Client: Which surface of the target does the binder cover?

Consultant: A helical face of a DUF4406 domain-containing protein from Helicobacter, where hydrophobic side chains lie among charged ones. Every structure and binding outcome here is computed, and none is measured.

Client: The target sequence is: MMIFVSSPYAAVLSSIKDEAEALSTITSLALDGCKAVVDMGYIPLSPVLAFEGVYNERTQRDCAIGASLEMLKKCDAIYIVRSPYNEYSQGMILEKELATRLNMLIYEGVRNGNTRL

The starting binder, a nanobody, is: QVQLVESGGGSVQAGGSLRLSCVASGDTFRLKIMGWFRQAPGKEREGVAALVTGFGLTYYADSVKGRFTVSLDNAKNTVYLQMNSLKPEDTALYYCAAMSSFTTEPLNPSLYSYWGQGTQVTVSA

Folding the sequences together gives this model.
Amino acid sequence: MMIFVSSPYAAVLSSIKDEAEALSTITSLALDGCKAVVDMGYIPLSPVLAFEGVYNERTQRDCAIGASLEMLKKCDAIYIVRSPYNEYSQGMILEKELATRLNMLIYEGVRNGNTRL
Amino acid sequence: QVQLVESGGGSVQAGGSLRLSCVASGDTFRLKIMGWFRQAPGKEREGVAALVTGFGLTYYADSVKGRFTVSLDNAKNTVYLQMNSLKPEDTALYYCAAMSSFTTEPLNPSLYSYWGQGTQVTVSA
Repeated sequence: MMIFVSSPYAAVLSSIKDEAEALSTITSLALDGCKAVVDMGYIPLSPVLAFEGVYNERTQRDCAIGASLEMLKKCDAIYIVRSPYNEYSQGMILEKELATRLNMLIYEGVRNGNTRL
Repeated sequence: QVQLVESGGGSVQAGGSLRLSCVASGDTFRLKIMGWFRQAPGKEREGVAALVTGFGLTYYADSVKGRFTVSLDNAKNTVYLQMNSLKPEDTALYYCAAMSSFTTEPLNPSLYSYWGQGTQVTVSA
């Protein structure tokens, strides 16, 4: 099983004033999600990690969102990283809505407390 | 530049059906969301239905769920609104609209950049 890892990017950047701290938080959340998927015995796919340095978030955010949705269509399931930024993340909200539309299995949690939905 | 032209409006009796069409032309490749809005006399313009292009995500106002269906024909650059079980309350000027950004509020008219001229729908009791 290949599992799409949904984690926040732009919502973290807008919520944390120090850019270096925001970027470290973004990477840490994506890595936690990927490690949780590996601990489940599956193959993780994170658009956040895959697109690092590829899309300019200020000028190409819609390109990144569209590419993430296309990647999700190629996965078997979605893993949603729990964080305080989720309700403000347009990308994560759209990813969960598409996963629901496609009847994909939805996992949600942190590395040590995963919950199947 | 994107141009939107609606058609398919008219008068029908309550319980009837109509299919609205909106032909998009110009730089339509950049469009991420297309939607249908309506405005009755003396009321604010309200979202009816919207579609995220390429992903099959659709959104509907509660008042039209189960009765209206939005769809896209990519080959014709045409978005449709199939309206079934029409009620007098559905009487309004219906607008097609489009935007080139993603949003989680696709029924919010203030987010849309491109608008058609509108087509009148009248539902008699």

Numbering runs sequentially along each chain. Where does the binder make contact?

Consultant: Its CDR2 loop meets the target around Leu69, Lys73, Glu97 and Arg101, while CDR3 reaches from Asp62 to Ile93. Each candidate makes substitutions in the template, the best binder so far, and is compared with it.

Client: What happens with leucine 57 to methionine in CDR2 and threonine 104 to isoleucine in CDR3?

Consultant: Predicted affinity increases, and this becomes the template. Met57 still lies against the target's Glu97 but trades Arg101 for Leu98. Ile104 keeps threonine's partners, Gln90 and Ile93. Better hydrophobic packing may explain the gain, though neither substitution can be credited separately.

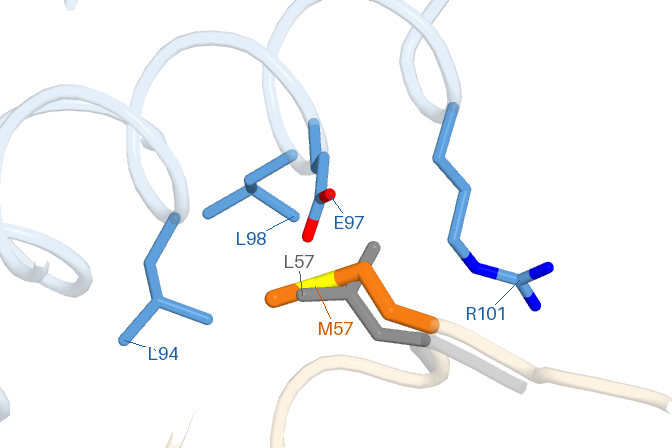
Leucine 57 to methionine, with the old side chain gray, the new one orange, and target Leu94, Glu97, Leu98 and Arg101 blue. These views use one predicted model apiece and draw its polar contacts as dashes; the text follows the consensus of the predictions, so the two can differ.

Client: And phenylalanine 102 to isoleucine, in CDR3?

Consultant: It is predicted to be strongly deleterious, with no reliable binding pose. Phe102 rests against the target's Asp62, Ile65, Gly66, Leu69 and Leu94, and its backbone hydrogen-bonds to Asp62. Glycine leaves room on a helix surface, which a flat ring probably fills better than a shorter, branched chain.

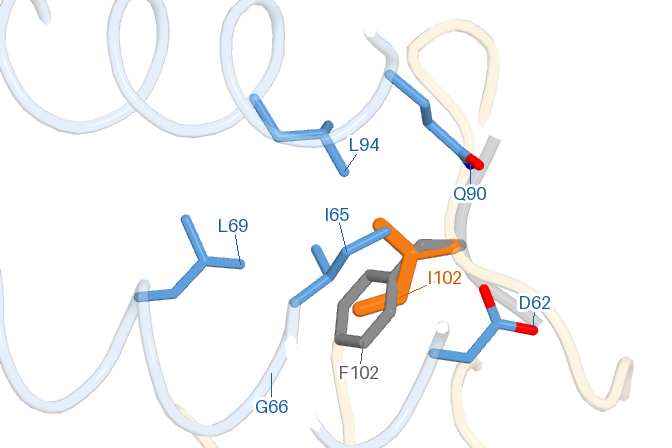
Phenylalanine 102 to isoleucine, near target Asp62, Ile65, Gly66 and Leu69.

Client: What about phenylalanine 55 to glycine, in CDR2, with phenylalanine 102 to histidine?

Consultant: Predicted affinity decreases sharply, and the binder's placement becomes uncertain. Phe55 covers the target's Gly66, Leu69, Glu70, Lys73 and Leu98. Glycine removes that ring, while histidine makes the one at 102 smaller and more polar. Either could be responsible.

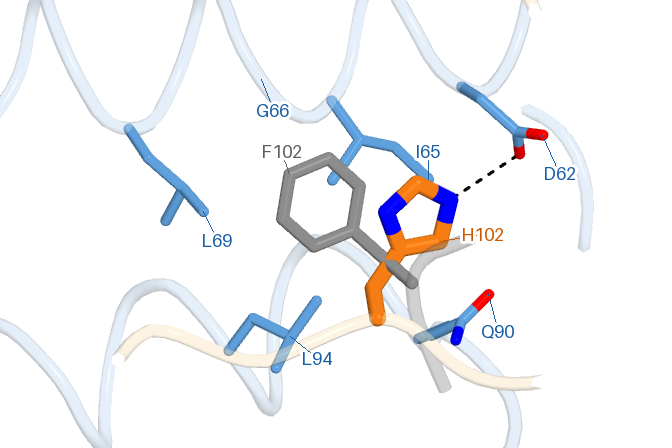
Phenylalanine 102 to histidine, near target Asp62, Ile65, Leu69 and Leu94.

Client: Suppose we combine phenylalanine 55 to isoleucine with glycine 56 to arginine?

Consultant: The pair is predicted to be highly deleterious, leaving no dependable pose. In the template, both backbones hydrogen-bond to the target's Arg101. Isoleucine may cover less surface than the ring, and arginine could strain the loop or repel Arg101.

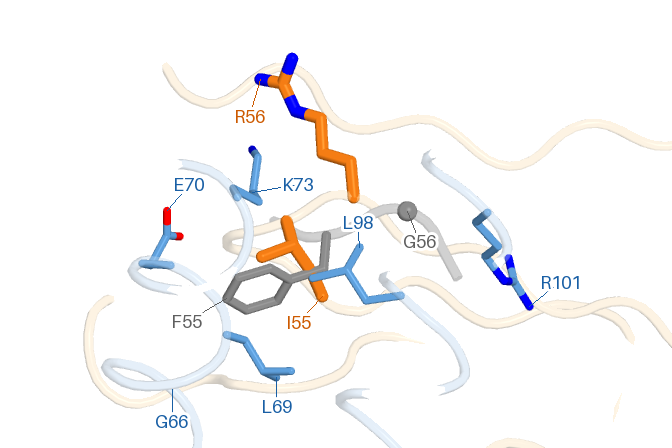
Phenylalanine 55 to isoleucine and glycine 56 to arginine, near target Leu69, Lys73 and Arg101.

Client: How do tyrosine 59 to arginine, in CDR2, and serine 101 to valine, in CDR3, fare?

Consultant: Predicted affinity decreases steeply, and no convincing complex forms. The binder's Tyr59 leans on and hydrogen-bonds to the target's Glu97, while its Ser101 hydrogen-bonds to Asp62. Valine has no hydroxyl, and arginine, despite a suitable charge, may not reproduce tyrosine's geometry.

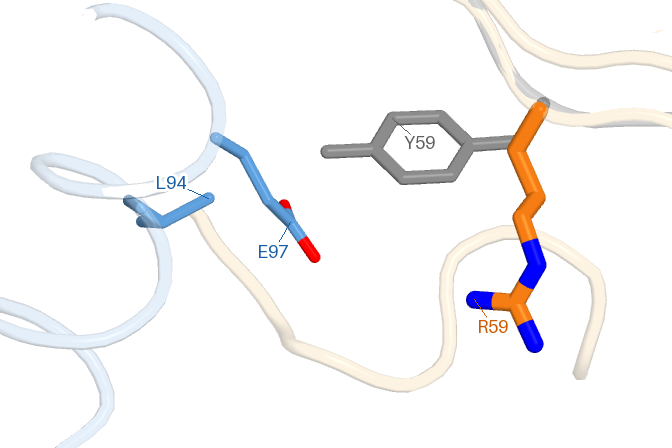
Tyrosine 59 to arginine, overlaid on the template's pose near target Leu94 and Glu97.

Client: What does phenylalanine 102 to tyrosine do?

Consultant: This substitution is predicted to be beneficial and enters the template. Tyr102 keeps the backbone hydrogen bond to the target's Asp62 and the packing on Asp62, Ile65, Gly66 and Leu94, but loses Leu69. The ring seems to preserve the fit, although the contacts don't explain the gain.

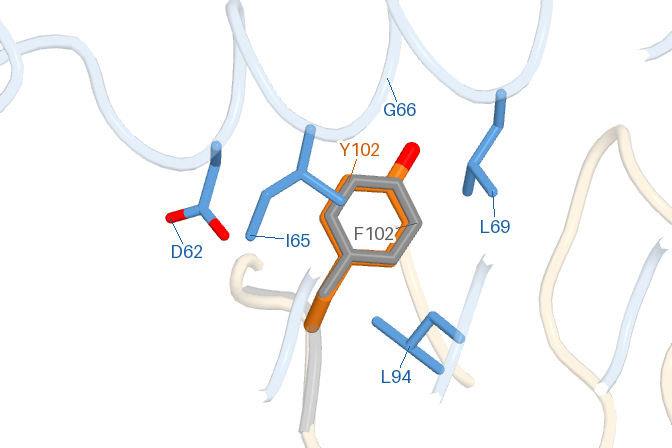
Phenylalanine 102 to tyrosine, beside target Asp62, Ile65, Gly66 and Leu94.

Client: And phenylalanine 55 to histidine?

Consultant: There is a large decrease in predicted affinity, with no trustworthy pose. Histidine is aromatic too, but probably too small and polar for the target's Leu69, Leu98 and the hydrocarbon stems of Glu70 and Lys73.

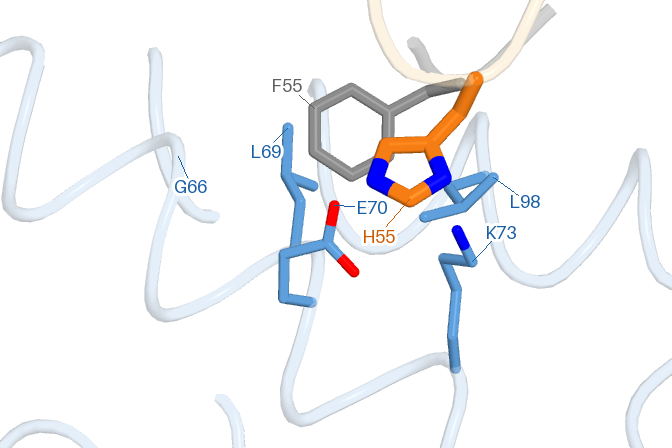
Phenylalanine 55 to histidine, overlaid on the template's pose near target Leu69, Lys73 and Leu98.

Client: How about serine 100 to alanine with tyrosine 102 to aspartate, both in CDR3?

Consultant: Together they are predicted to be severely deleterious, and the pose is unresolved. Ser100 only grazes the target's Asp62, so I suspect Asp102, which removes the ring and brings negative charge near that carboxylate. The pairing leaves this unproven.

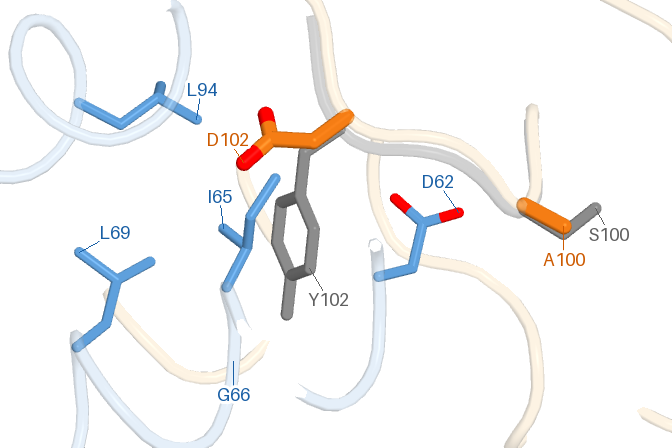
Serine 100 to alanine and tyrosine 102 to aspartate, overlaid on the template's pose near target Asp62 and Ile65.

Client: What follows from glycine 56 to asparagine with isoleucine 104 to methionine?

Consultant: Predicted affinity decreases greatly. Asn56 loses glycine's backbone hydrogen bond to the target's Arg101, and Met104 keeps Gln90 and Ile93 but loses Leu94. New contacts, from the binder's Met57 and Thr58 to Arg101 and from Tyr102 to Gln90, apparently fail to compensate.

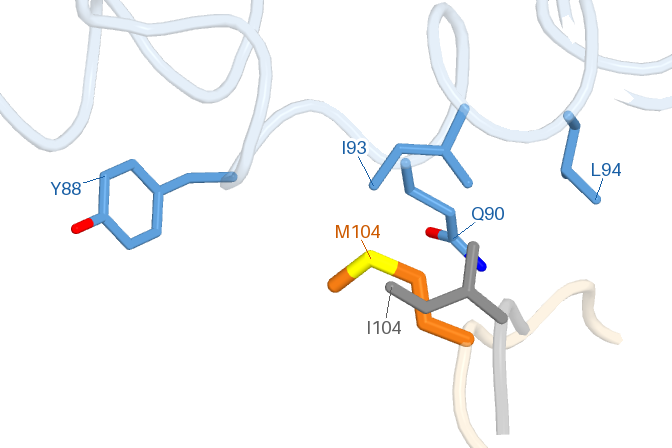
Isoleucine 104 to methionine, beside target Gln90, Ile93 and Leu94.

Client: Take phenylalanine 29 to serine in CDR1, with valine 52 to isoleucine and threonine 53 to isoleucine in CDR2.

Consultant: The trio is predicted to be beneficial, and all three join the template. None of these positions had steady target contact, and now only Ile52 brushes Leu94. The backbone hydrogen bond to the target's Arg101 shifts from Gly56 to Thr58, and Met57 also meets Arg101. The loop may settle differently, but the cause is unclear.

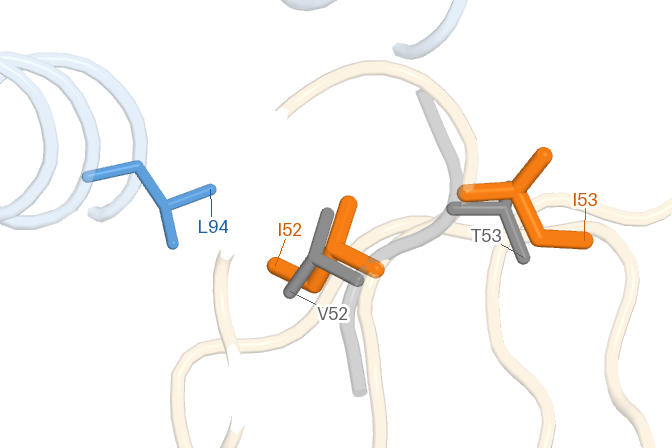
Valine 52 to isoleucine and threonine 53 to isoleucine, with target Leu94.

Client: What about phenylalanine 55 to leucine?

Consultant: Predicted affinity decreases markedly. Leu55 still touches the target's Leu69 and Glu70 but no longer reaches Lys73 or Leu98. Together with the histidine result, this suggests the site needs both breadth and hydrophobicity.

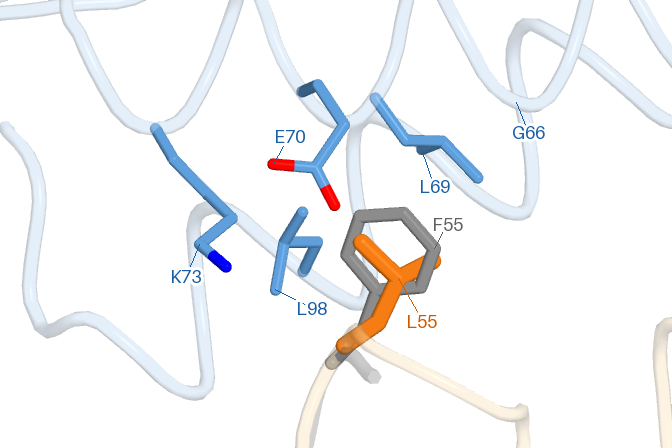
Phenylalanine 55 to leucine, near target Leu69, Glu70, Lys73 and Leu98.

Client: And isoleucine 52 to valine with tyrosine 102 to tryptophan?

Consultant: That candidate is predicted to be strongly deleterious. Trp102 adds packing on the target's Leu69 and hydrogen bonds to Gln90 and Asp62's backbone. However, Val52 and Ile104 lose touch with Leu94, Met57 leaves Arg101, and backbone bonding to Arg101 moves from Thr58 to Phe55 and Gly56. The bulkier ring may shift the binder, though valine could contribute.

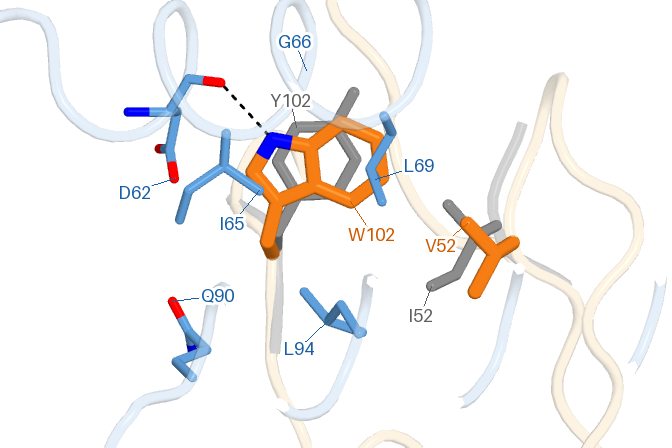
Isoleucine 52 to valine and tyrosine 102 to tryptophan, near target Asp62, Leu69, Gln90 and Leu94.

Client: How do threonine 58 to aspartate and isoleucine 104 to valine compare?

Consultant: Predicted affinity increases, making this the template. Asp58 keeps the backbone hydrogen bond to the target's Arg101 and adds a salt bridge with it. Val104 retains Gln90, Ile93 and Leu94. The charge pairing is a plausible cause, but is not isolated.

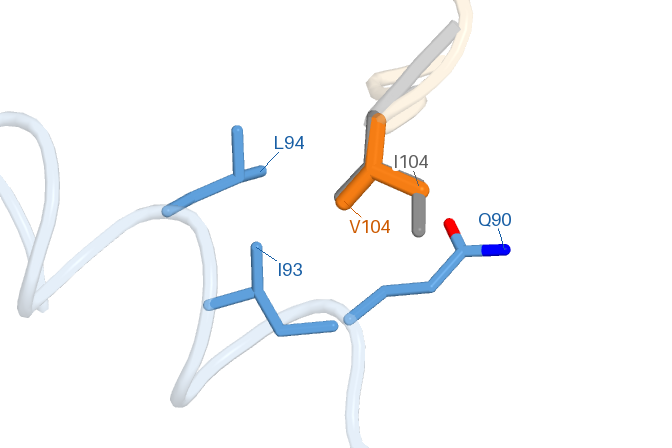
Isoleucine 104 to valine, beside target Gln90, Ile93 and Leu94.

Client: What if we make methionine 57 to leucine, aspartate 58 to threonine and valine 104 to threonine?

Consultant: Restoring these starting residues is predicted to be highly deleterious. Thr58 loses both the salt bridge and the hydrogen bond to the target's Arg101, although Gly56 regains its own bond. Leu57 loses Leu94, which Tyr102 picks up. Thr104 keeps valine's contacts but is more polar. Any of the three may contribute.

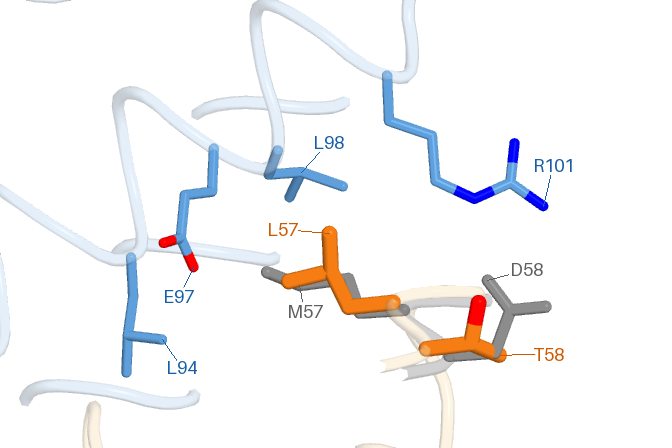
Methionine 57 to leucine and aspartate 58 to threonine, near target Leu94, Glu97, Leu98 and Arg101.

Client: And tyrosine 102 to arginine with threonine 103 to valine?

Consultant: Predicted affinity decreases sharply, without a credible pose. Thr103 only skims the target's Gln90 and Leu94, so the likelier cause is replacing the ring over Ile65 and Gly66 with a flexible, charged chain, even with Asp62 nearby.

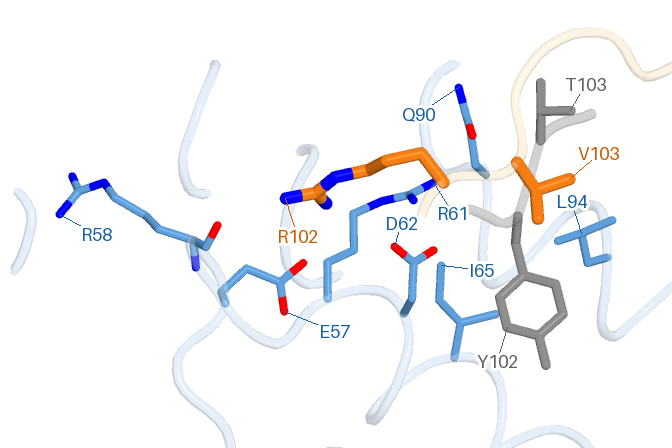
Tyrosine 102 to arginine and threonine 103 to valine, overlaid on the template's pose near target Arg61, Asp62 and Ile65.

Client: Which design is best overall?

Consultant: The template carrying Ser29, Ile52, Ile53, Met57, Asp58, Tyr102 and Val104. Its predicted affinity is far above that of the starting binder, and its interface is modelled with confidence. Its sequence is: QVQLVESGGGSVQAGGSLRLSCVASGDTSRLKIMGWFRQAPGKEREGVAALIIGFGMDYYADSVKGRFTVSLDNAKNTVYLQMNSLKPEDTALYYCAAMSSYTVEPLNPSLYSYWGQGTQVTVSA

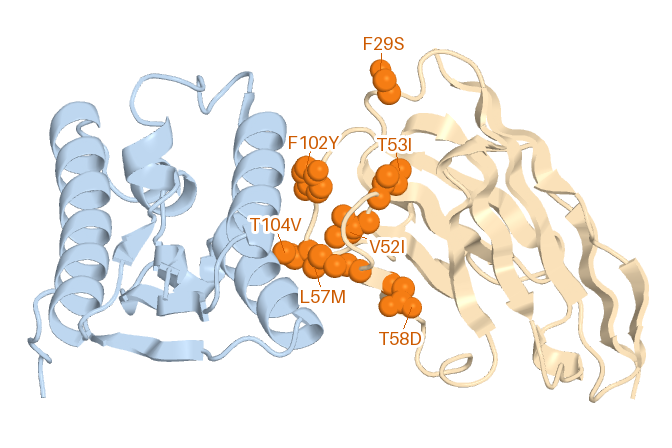
The final complex, with the target pale blue, the binder pale orange and side chains that differ from the start as orange spheres.

Client: So what does this target want from a binder?

Consultant: The predictions favor two aromatic anchors: phenylalanine at binder position 55, against the target's Leu69, Glu70, Lys73 and Leu98, and tyrosine, ahead of phenylalanine, at 102, over Asp62, Ile65 and Gly66. The best design also has Met57 reaching Leu94 and Leu98, and a branched hydrophobic residue at 104 against Ile93 and Leu94. Its polar contacts pair binder Asp58 with target Arg101, Tyr59 with Glu97, and Ser101 with Asp62.

The predictions argue against leucine or histidine at 55 and isoleucine at 102. On weaker evidence, from combined substitutions, they also disfavor charge, histidine or tryptophan at 102, replacing Gly56, and giving up those polar pairings.